The starting design is a 72-residue minibinder that lays two helices against a largely helical target, the 2-oxo-4-hydroxy-4-carboxy-5-ureidoimidazoline decarboxylase from Actinomycetota.

Target sequence: MTTATSATLSAHLAQFPDVLEQLTAAHEAAWVTVDPHILELCRLRIASMLGAEAELAIDMPQAALTAEKRSALSQWPLSPLFTESEKACLAFTEEFVIDVASLQENTAMRVGELLGQQELADFVSALLVVEQRIRISLAWQTLFGEDQ

Starting binder sequence: QKISAKSSPFNRIILLIRLLKLFISKLNPDDDKEKEMIAILDDLIDRARDVKKFFKDNGLASEADLAADDDN

Modelled complex:
Amino acid sequence: MTTATSATLSAHLAQFPDVLEQLTAAHEAAWVTVDPHILELCRLRIASMLGAEAELAIDMPQAALTAEKRSALSQWPLSPLFTESEKACLAFTEEFVIDVASLQENTAMRVGELLGQQELADFVSALLVVEQRIRISLAWQTLFGEDQ
Amino acid sequence: QKISAKSSPFNRIILLIRLLKLFISKLNPDDDKEKEMIAILDDLIDRARDVKKFFKDNGLASEADLAADDDN
């Protein structure tokens, strides 16, 4: 996977500029409504779970994520590097990626308890946008991209 | 149709995906890859609907989210 694929979605959707513009706007809105550190952890977890190597190579500098924390993400449940709020969001994210219809009430409730009710709504809305962008980009690369 | 800050995020993302489906169906010369991409996009629409249901079930839905314009 090339580093040029850090702009993979933009490159793949360049022939559909109205769609690209709207998806970019939704993506940017997600990053201003949610704590970018938390959203970046969850973005990286989604990309890892889906095997989206090009997405894993992208860095979101506004997240201020250290190399140590990034490398510990695969072991987040047992790592002392993650706060209680971050672990709750990561747990939610993993269930979200697997099957939203099967989300456990306790997982969502825990995020709401730690962030607040409106912040839970903002987080899940942002997470949807992030996940959809990753899945579209991955599918496009897989189906229409050059050699992996 | 442009996405606005006042619309439901579920309606916005679903509309955006439907537009992408439409453009792909008109422009892609590779029918097998086009069909597979469209099927993936249909699944993403279904996932967005699942998130909307999650919002409704958990009391997170706004008035815009409760509007029926994306229930087709």

The binder's first helix rests L16, L20 and F23 around target V19. Its second helix runs from K33 and M37, beside target L143 and F144, through R47, which pairs with target E131, to F54 and F55 on a mostly nonpolar surface.

All structures are computed, and each binding change is a model's estimate of interface quality, not a measurement. Each step makes substitutions in the template, the best binder so far.

## Step 1: positions 28 and 44

What happens with N28L in a loop and L44Y in the second helix?

Prediction: The pair is expected to reduce affinity, so the template stays. Binder L28 gains a contact with target F144. Y44 reaches target L128 and E131, but gives up leucine's contact with target I136 and backbone hydrogen bond to Q132. The ring may be too bulky here, since the first helix also loses contacts with target F16 and V19.

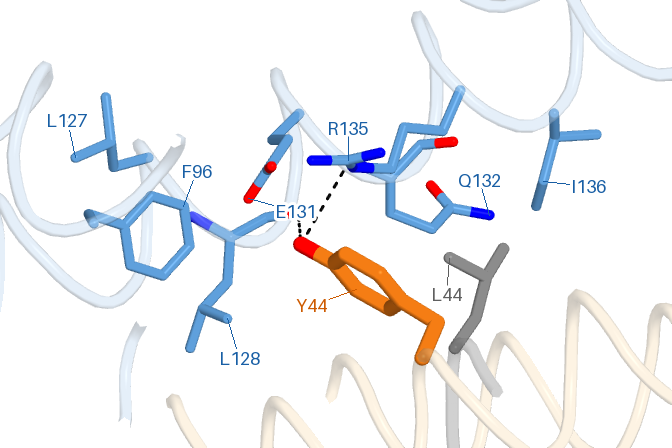
L44Y near target L128, E131, Q132 and R135, with the old side chain gray, the new one orange and target residues blue. Each close-up shows one of several predicted models, with close polar atoms joined by dashes; the text follows the consensus of the predictions, so the two can differ.

## Step 2: positions 20 and 24

How does the first helix respond to L20V and I24F?

Prediction: Affinity is expected to stay about the same, and neither substitution is kept. Binder L20 lay against target F16 and V19, whereas the shorter valine only grazes the surface. F24 keeps isoleucine's contact with target W140 and adds F144, so loss and gain may cancel.

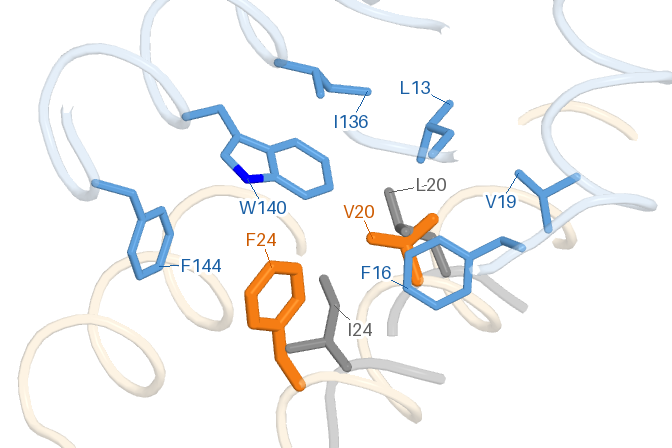
L20V and I24F among target F16, V19, W140 and F144.

## Step 3: positions 19 and 33

What follows from L19M in the first helix and K33Y in the second?

Prediction: This variant is predicted to bind worse and is set aside. Binder M19 meets target V19 more fully than leucine did. Y33 still touches target F144 but lacks lysine's hydrogen bond to the backbone of target L143, a plausible source of the loss.

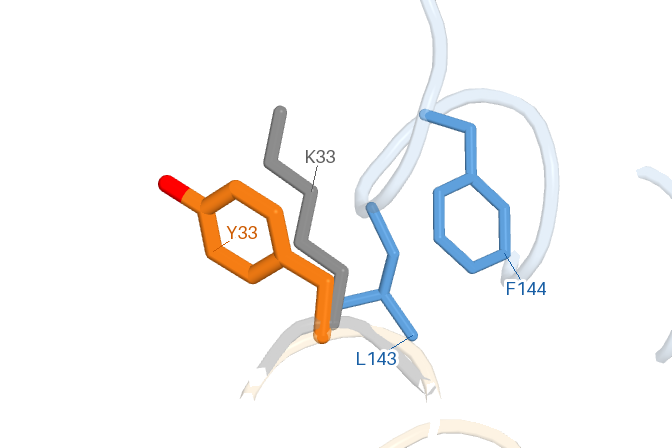
K33Y beside target L143 and F144.

## Step 4: positions 36 and 47

What do E36K and R47K do in the second helix?

Prediction: Together they are predicted to improve binding, and both enter the template. Binder K36 touches target L143, as glutamate did. K47 retains arginine's salt bridge to target E131 and hydrogen bond to the F96 backbone, while also lying against target F96 and V100. Binder F23 gains target H12 and L13 as neighbors. Neither substitution can be credited alone.

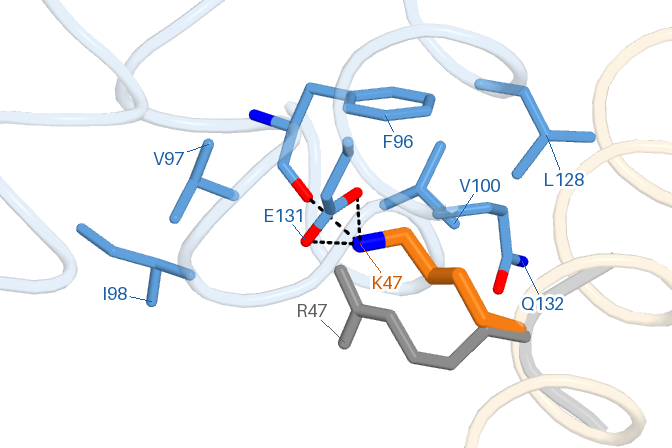
R47K near target F96, V100 and E131.

## Step 5: positions 6 and 23

Do K6A in the opening loop and F23Y in the first helix make a difference?

Prediction: Little change in affinity is expected, so the template stands. Binder position 6 has no lasting contact either way. Y23 leaves target H12, L13 and W140, keeps F16, and gains V19 and a hydrogen bond to D18, apparently an even trade.

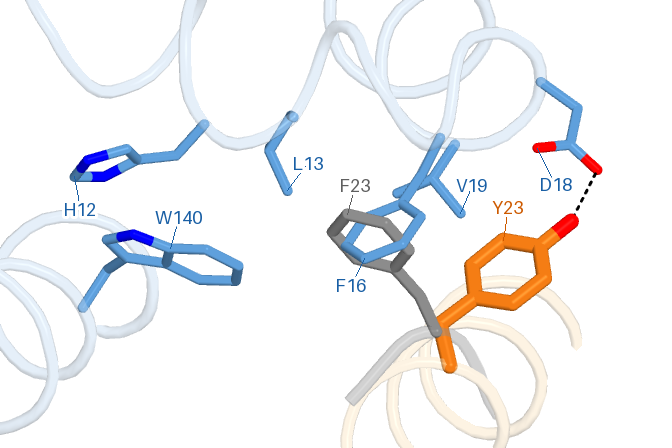
F23Y among target H12, L13, F16, D18, V19 and W140.

## Step 6: positions 10 and 16

How does the binder fare with F10T and L16F in its first helix?

Prediction: These substitutions are expected to enhance affinity, and both are carried forward. Binder T10 still touches target L128 and adds hydrogen bonds to S125, one involving backbone. F16 keeps leucine's contacts with target V19, Q22 and L23 and extends to L13 and I136. Binder P9 also settles against target A29, A30 and S125. The new hydrogen bonds, the fuller nonpolar contact or both could be responsible.

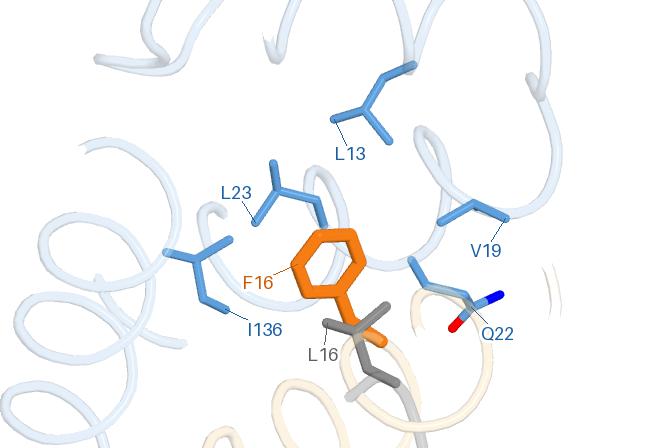
L16F among target L13, V19, Q22, L23 and I136.

## Step 7: positions 2 and 4

What comes of K2I and S4N in the opening loop?

Prediction: The variant is predicted to bind about as well as the template and is not adopted. Neither binder position holds a persistent contact before or after, which probably explains the indifference.

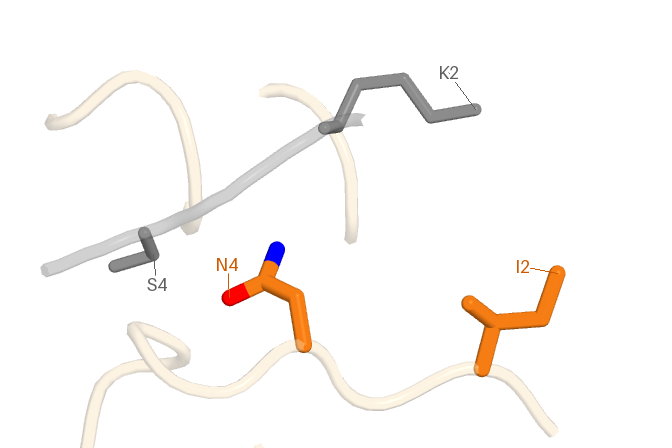
K2I and S4N, with the old binder laid onto the new pose and no target residue near enough to draw.

## Step 8: positions 15 and 17

What is the effect of L15E and I17L in the first helix?

Prediction: They are predicted to impair binding and are dropped. Binder L15 touched target Q22, but glutamate finds no steady partner. I17 rested against target I136, which leucine only brushes. Both changes thin the helix's contact, perhaps also explaining the lost backbone hydrogen bond between binder T10 and target S125.

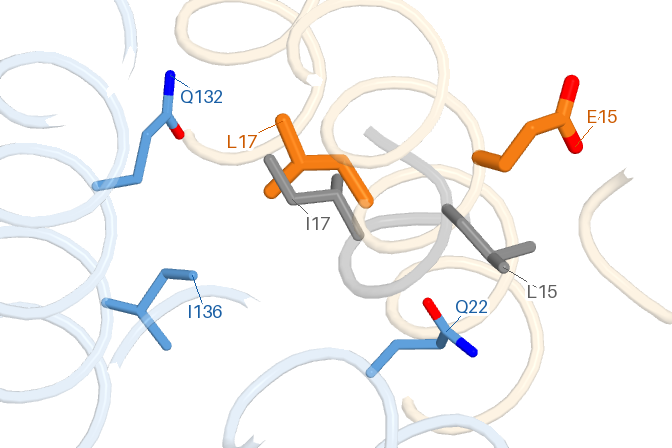
I17L and L15E near target Q22, Q132 and I136.

## Step 9: positions 16 and 33

What happens with F16E in the first helix and K33R in the second?

Prediction: Affinity is expected to fall sharply, leaving the template in place. Of the phenylalanine's partners, binder E16 keeps only target Q22, losing the nonpolar L13, V19, L23 and I136. A carboxylate is likely a poor match for such a greasy patch. R33 preserves the positive charge but loses the hydrogen bond to target L143, so both may contribute.

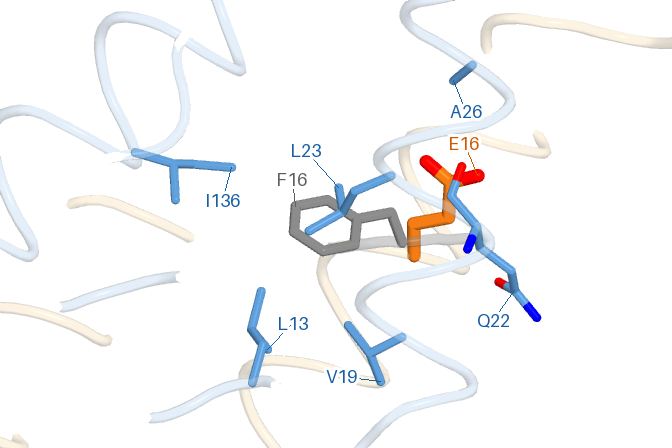
F16E among target L13, V19, Q22, L23 and I136.

## Step 10: positions 37 and 55

How do M37D and F55L play out in the second helix?

Prediction: This design is predicted to bind much worse and is discarded. Binder M37 spanned target A139, W140, L143 and F144, while the short, charged aspartate reaches only L143. F55 covered target A121, V124 and S125, while leucine keeps only V124. The helix probably suffers from losing nonpolar contact at both ends.

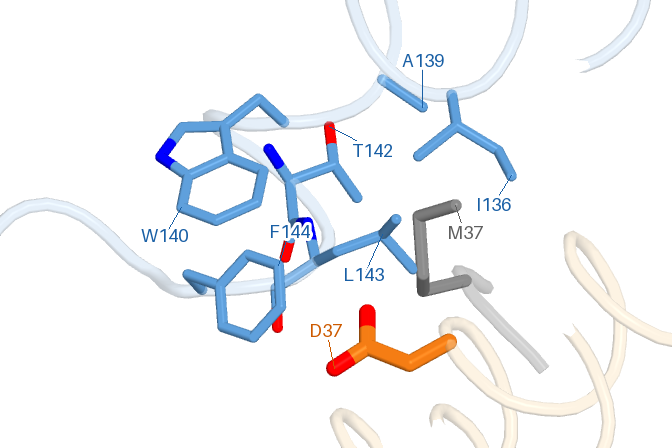
M37D beside target A139, W140, L143 and F144.

## Step 11: positions 44 and 60

What results from L44I in the second helix and L60N in the loop beyond it?

Prediction: The pair is predicted to impair binding severely and is not kept. Binder I44 retains target Q132, R135 and I136 as neighbors, without the backbone hydrogen bond to Q132. N60 bonds to the backbone of target Q117 but loses leucine's contact with L120. Isoleucine's branching may sit awkwardly in the helix, or asparagine may cover the nonpolar patch poorly.

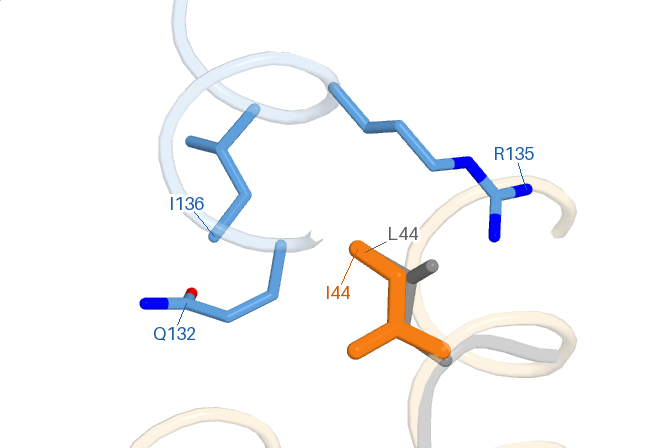
L44I next to target Q132, R135 and I136.

## Step 12: positions 9 and 47

What do P9E in the first helix and K47D in the second bring?

Prediction: They are expected to reduce affinity greatly, so the template is unchanged. Binder E9 keeps target A29 but loses A30 and S125. D47 forfeits lysine's hydrogen bond to target F96 and its contact with V100, and the salt bridge to target E131 becomes a meeting of two negative charges. That repulsion is a likely contributor.

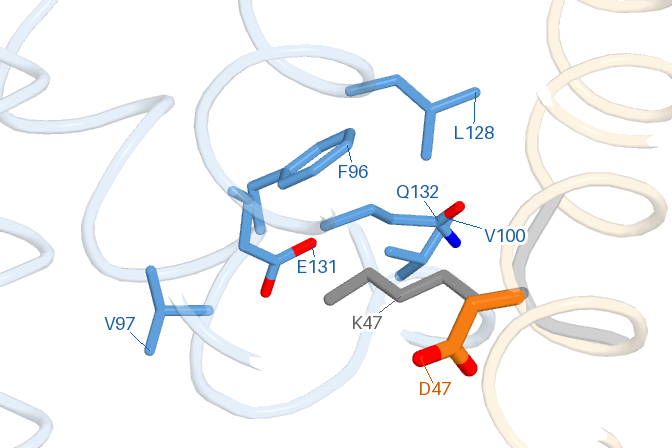
K47D near target F96, V100 and E131.

## Step 13: positions 13 and 51

How does the interface take I13Y in the first helix and V51L in the second?

Prediction: The variant is predicted to bind far worse and is left behind. Binder Y13 gives up target L128 but reaches Q132, I136 and the R133 backbone. L51 adds target V124 to valine's F96 and L128. Meanwhile, binder F16 and I17 both lose target I136, suggesting that the tyrosine gains its contacts by displacing its neighbors.

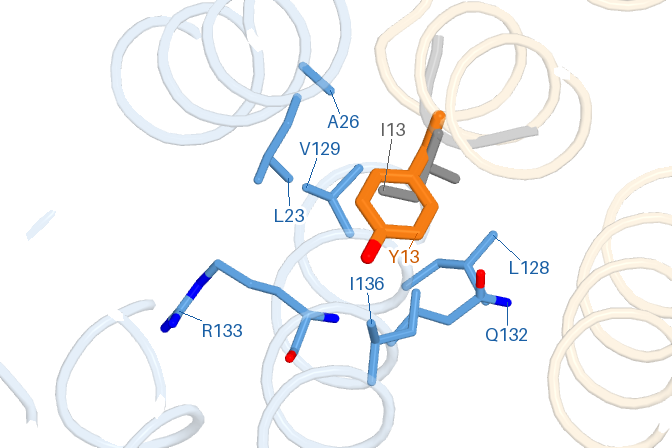
I13Y among target A26, L128, V129, Q132, R133 and I136.

## Step 14: positions 6 and 47

What changes with K6G in the opening loop and K47R in the second helix?

Prediction: No clear shift in affinity is expected, and the template keeps both lysines. Binder position 6 remains without a steady partner. R47 preserves the salt bridge to target E131 and bonds to the backbones of target F96 and V97. Either long, positive side chain seems to serve, so R47K may not have driven the gain in step 4.

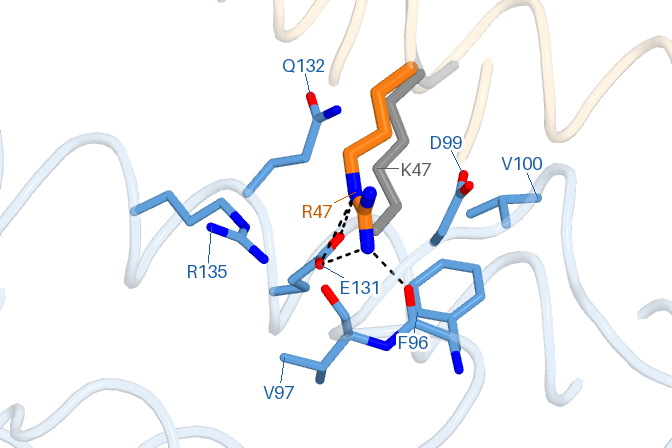
K47R near target F96, V97, V100 and E131.

## Step 15: positions 16 and 27

What follows from F16Y in the first helix and L27F in the loop after it?

Prediction: These substitutions are expected to reduce affinity and are not retained. Binder Y16 holds target Q22 and L23 but loses L13, V19 and I136, perhaps because its hydroxyl is unwelcome among them. F27 also loses leucine's contacts with target H12 and W140, so either could be responsible.

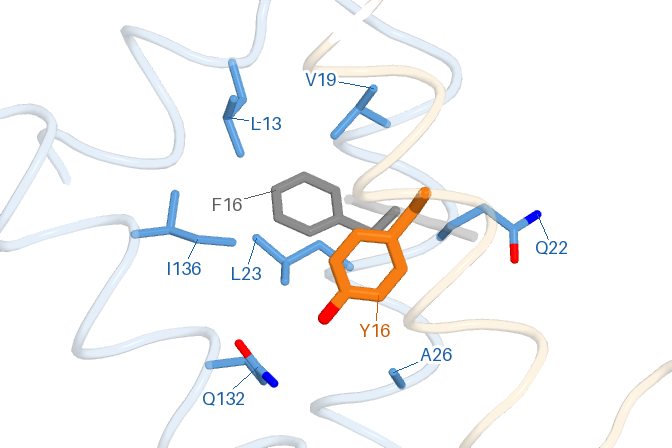
F16Y among target L13, V19, Q22, L23 and I136.

## Step 16: positions 12 and 33

How does the binder fare with R12W and K33W, one in each helix?

Prediction: The tryptophans are predicted to impair binding heavily, and the template stays. Binder W12 touches target A26 but loses arginine's contact with A25. W33 lies against target L143 and F144 without the hydrogen bond to L143. Every replacement for K33 loses that bond, which suggests it matters, though none is tested alone.

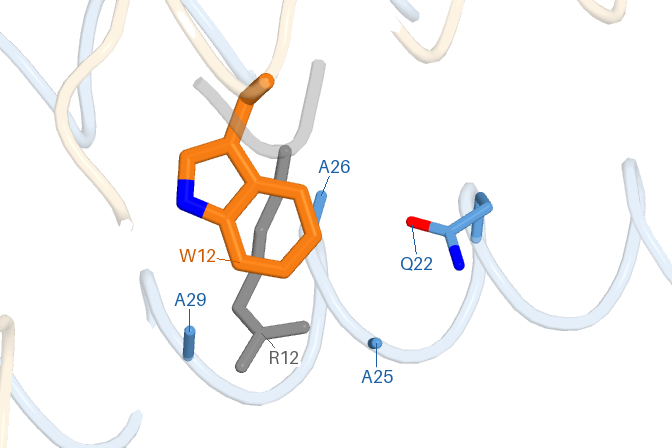
R12W near target A25 and A26.

## Step 17: positions 34 and 44

What is the effect of E34D and L44A in the second helix?

Prediction: The variant is predicted to bind better and becomes the template. Binder position 34 only skims target F144 either way. A44 keeps contact with target Q132 but gives up R135, I136 and the backbone hydrogen bond. The pose shifts: binder K2 and I3 reach target A25, and P9 moves to target A121 and D122. The local contacts alone do not explain the gain, but a small side chain may leave room for this new seating.

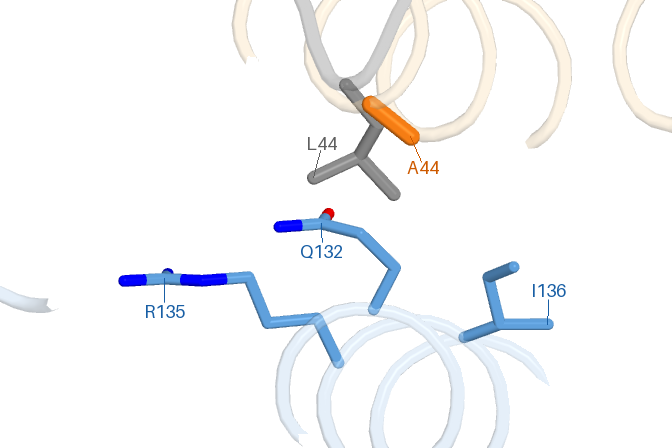
L44A beside target Q132, R135 and I136.

## What this target wants

The best design carries F10T, L16F, E34D, E36K, L44A and R47K. It is predicted to bind far better than the start, with a confidently modelled interface.

Final binder sequence: QKISAKSSPTNRIILFIRLLKLFISKLNPDDDKDKKMIAILDDAIDKARDVKKFFKDNGLASEADLAADDDN

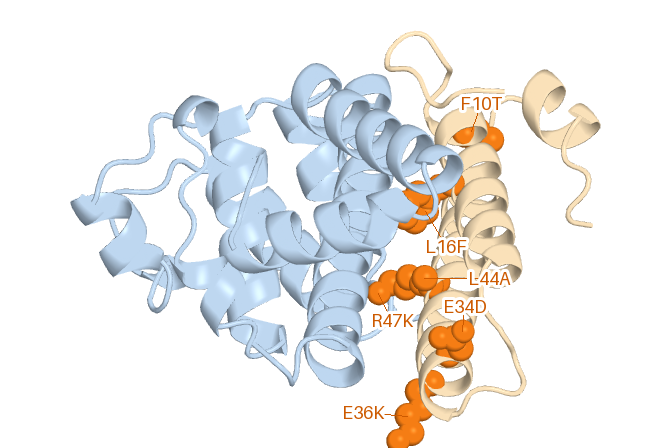
The final complex, with the target pale blue, the binder pale orange and side chains that differ from the start as orange spheres.

The predictions favor a broad nonpolar face. In the final pose, binder M37 covers target A139, W140, L143 and F144, while V51, F54, F55 and L60 cover the surface formed by target F92, F96, L120, A121 and V124. On the first helix, binder I13 and F16 now lie against target L128, and L19 and F23 against target V19. Phenylalanine is the preferred residue at binder position 16, and a small one at 44, although these preferences come from paired substitutions.

They also favor well-placed positive side chains: lysine at binder position 33 for the target L143 backbone, and lysine or arginine at 47 for target E131 and the F96 backbone. Binder R12 and K26 add salt bridges to target D122 and D18 in the final pose.

The predictions argue against acidic residues at binder positions 16, 37 and 47, tyrosine at 13, 16 or 44, and replacing K33. More contact from a single side chain is not enough, since the whole binder must still sit well against the target.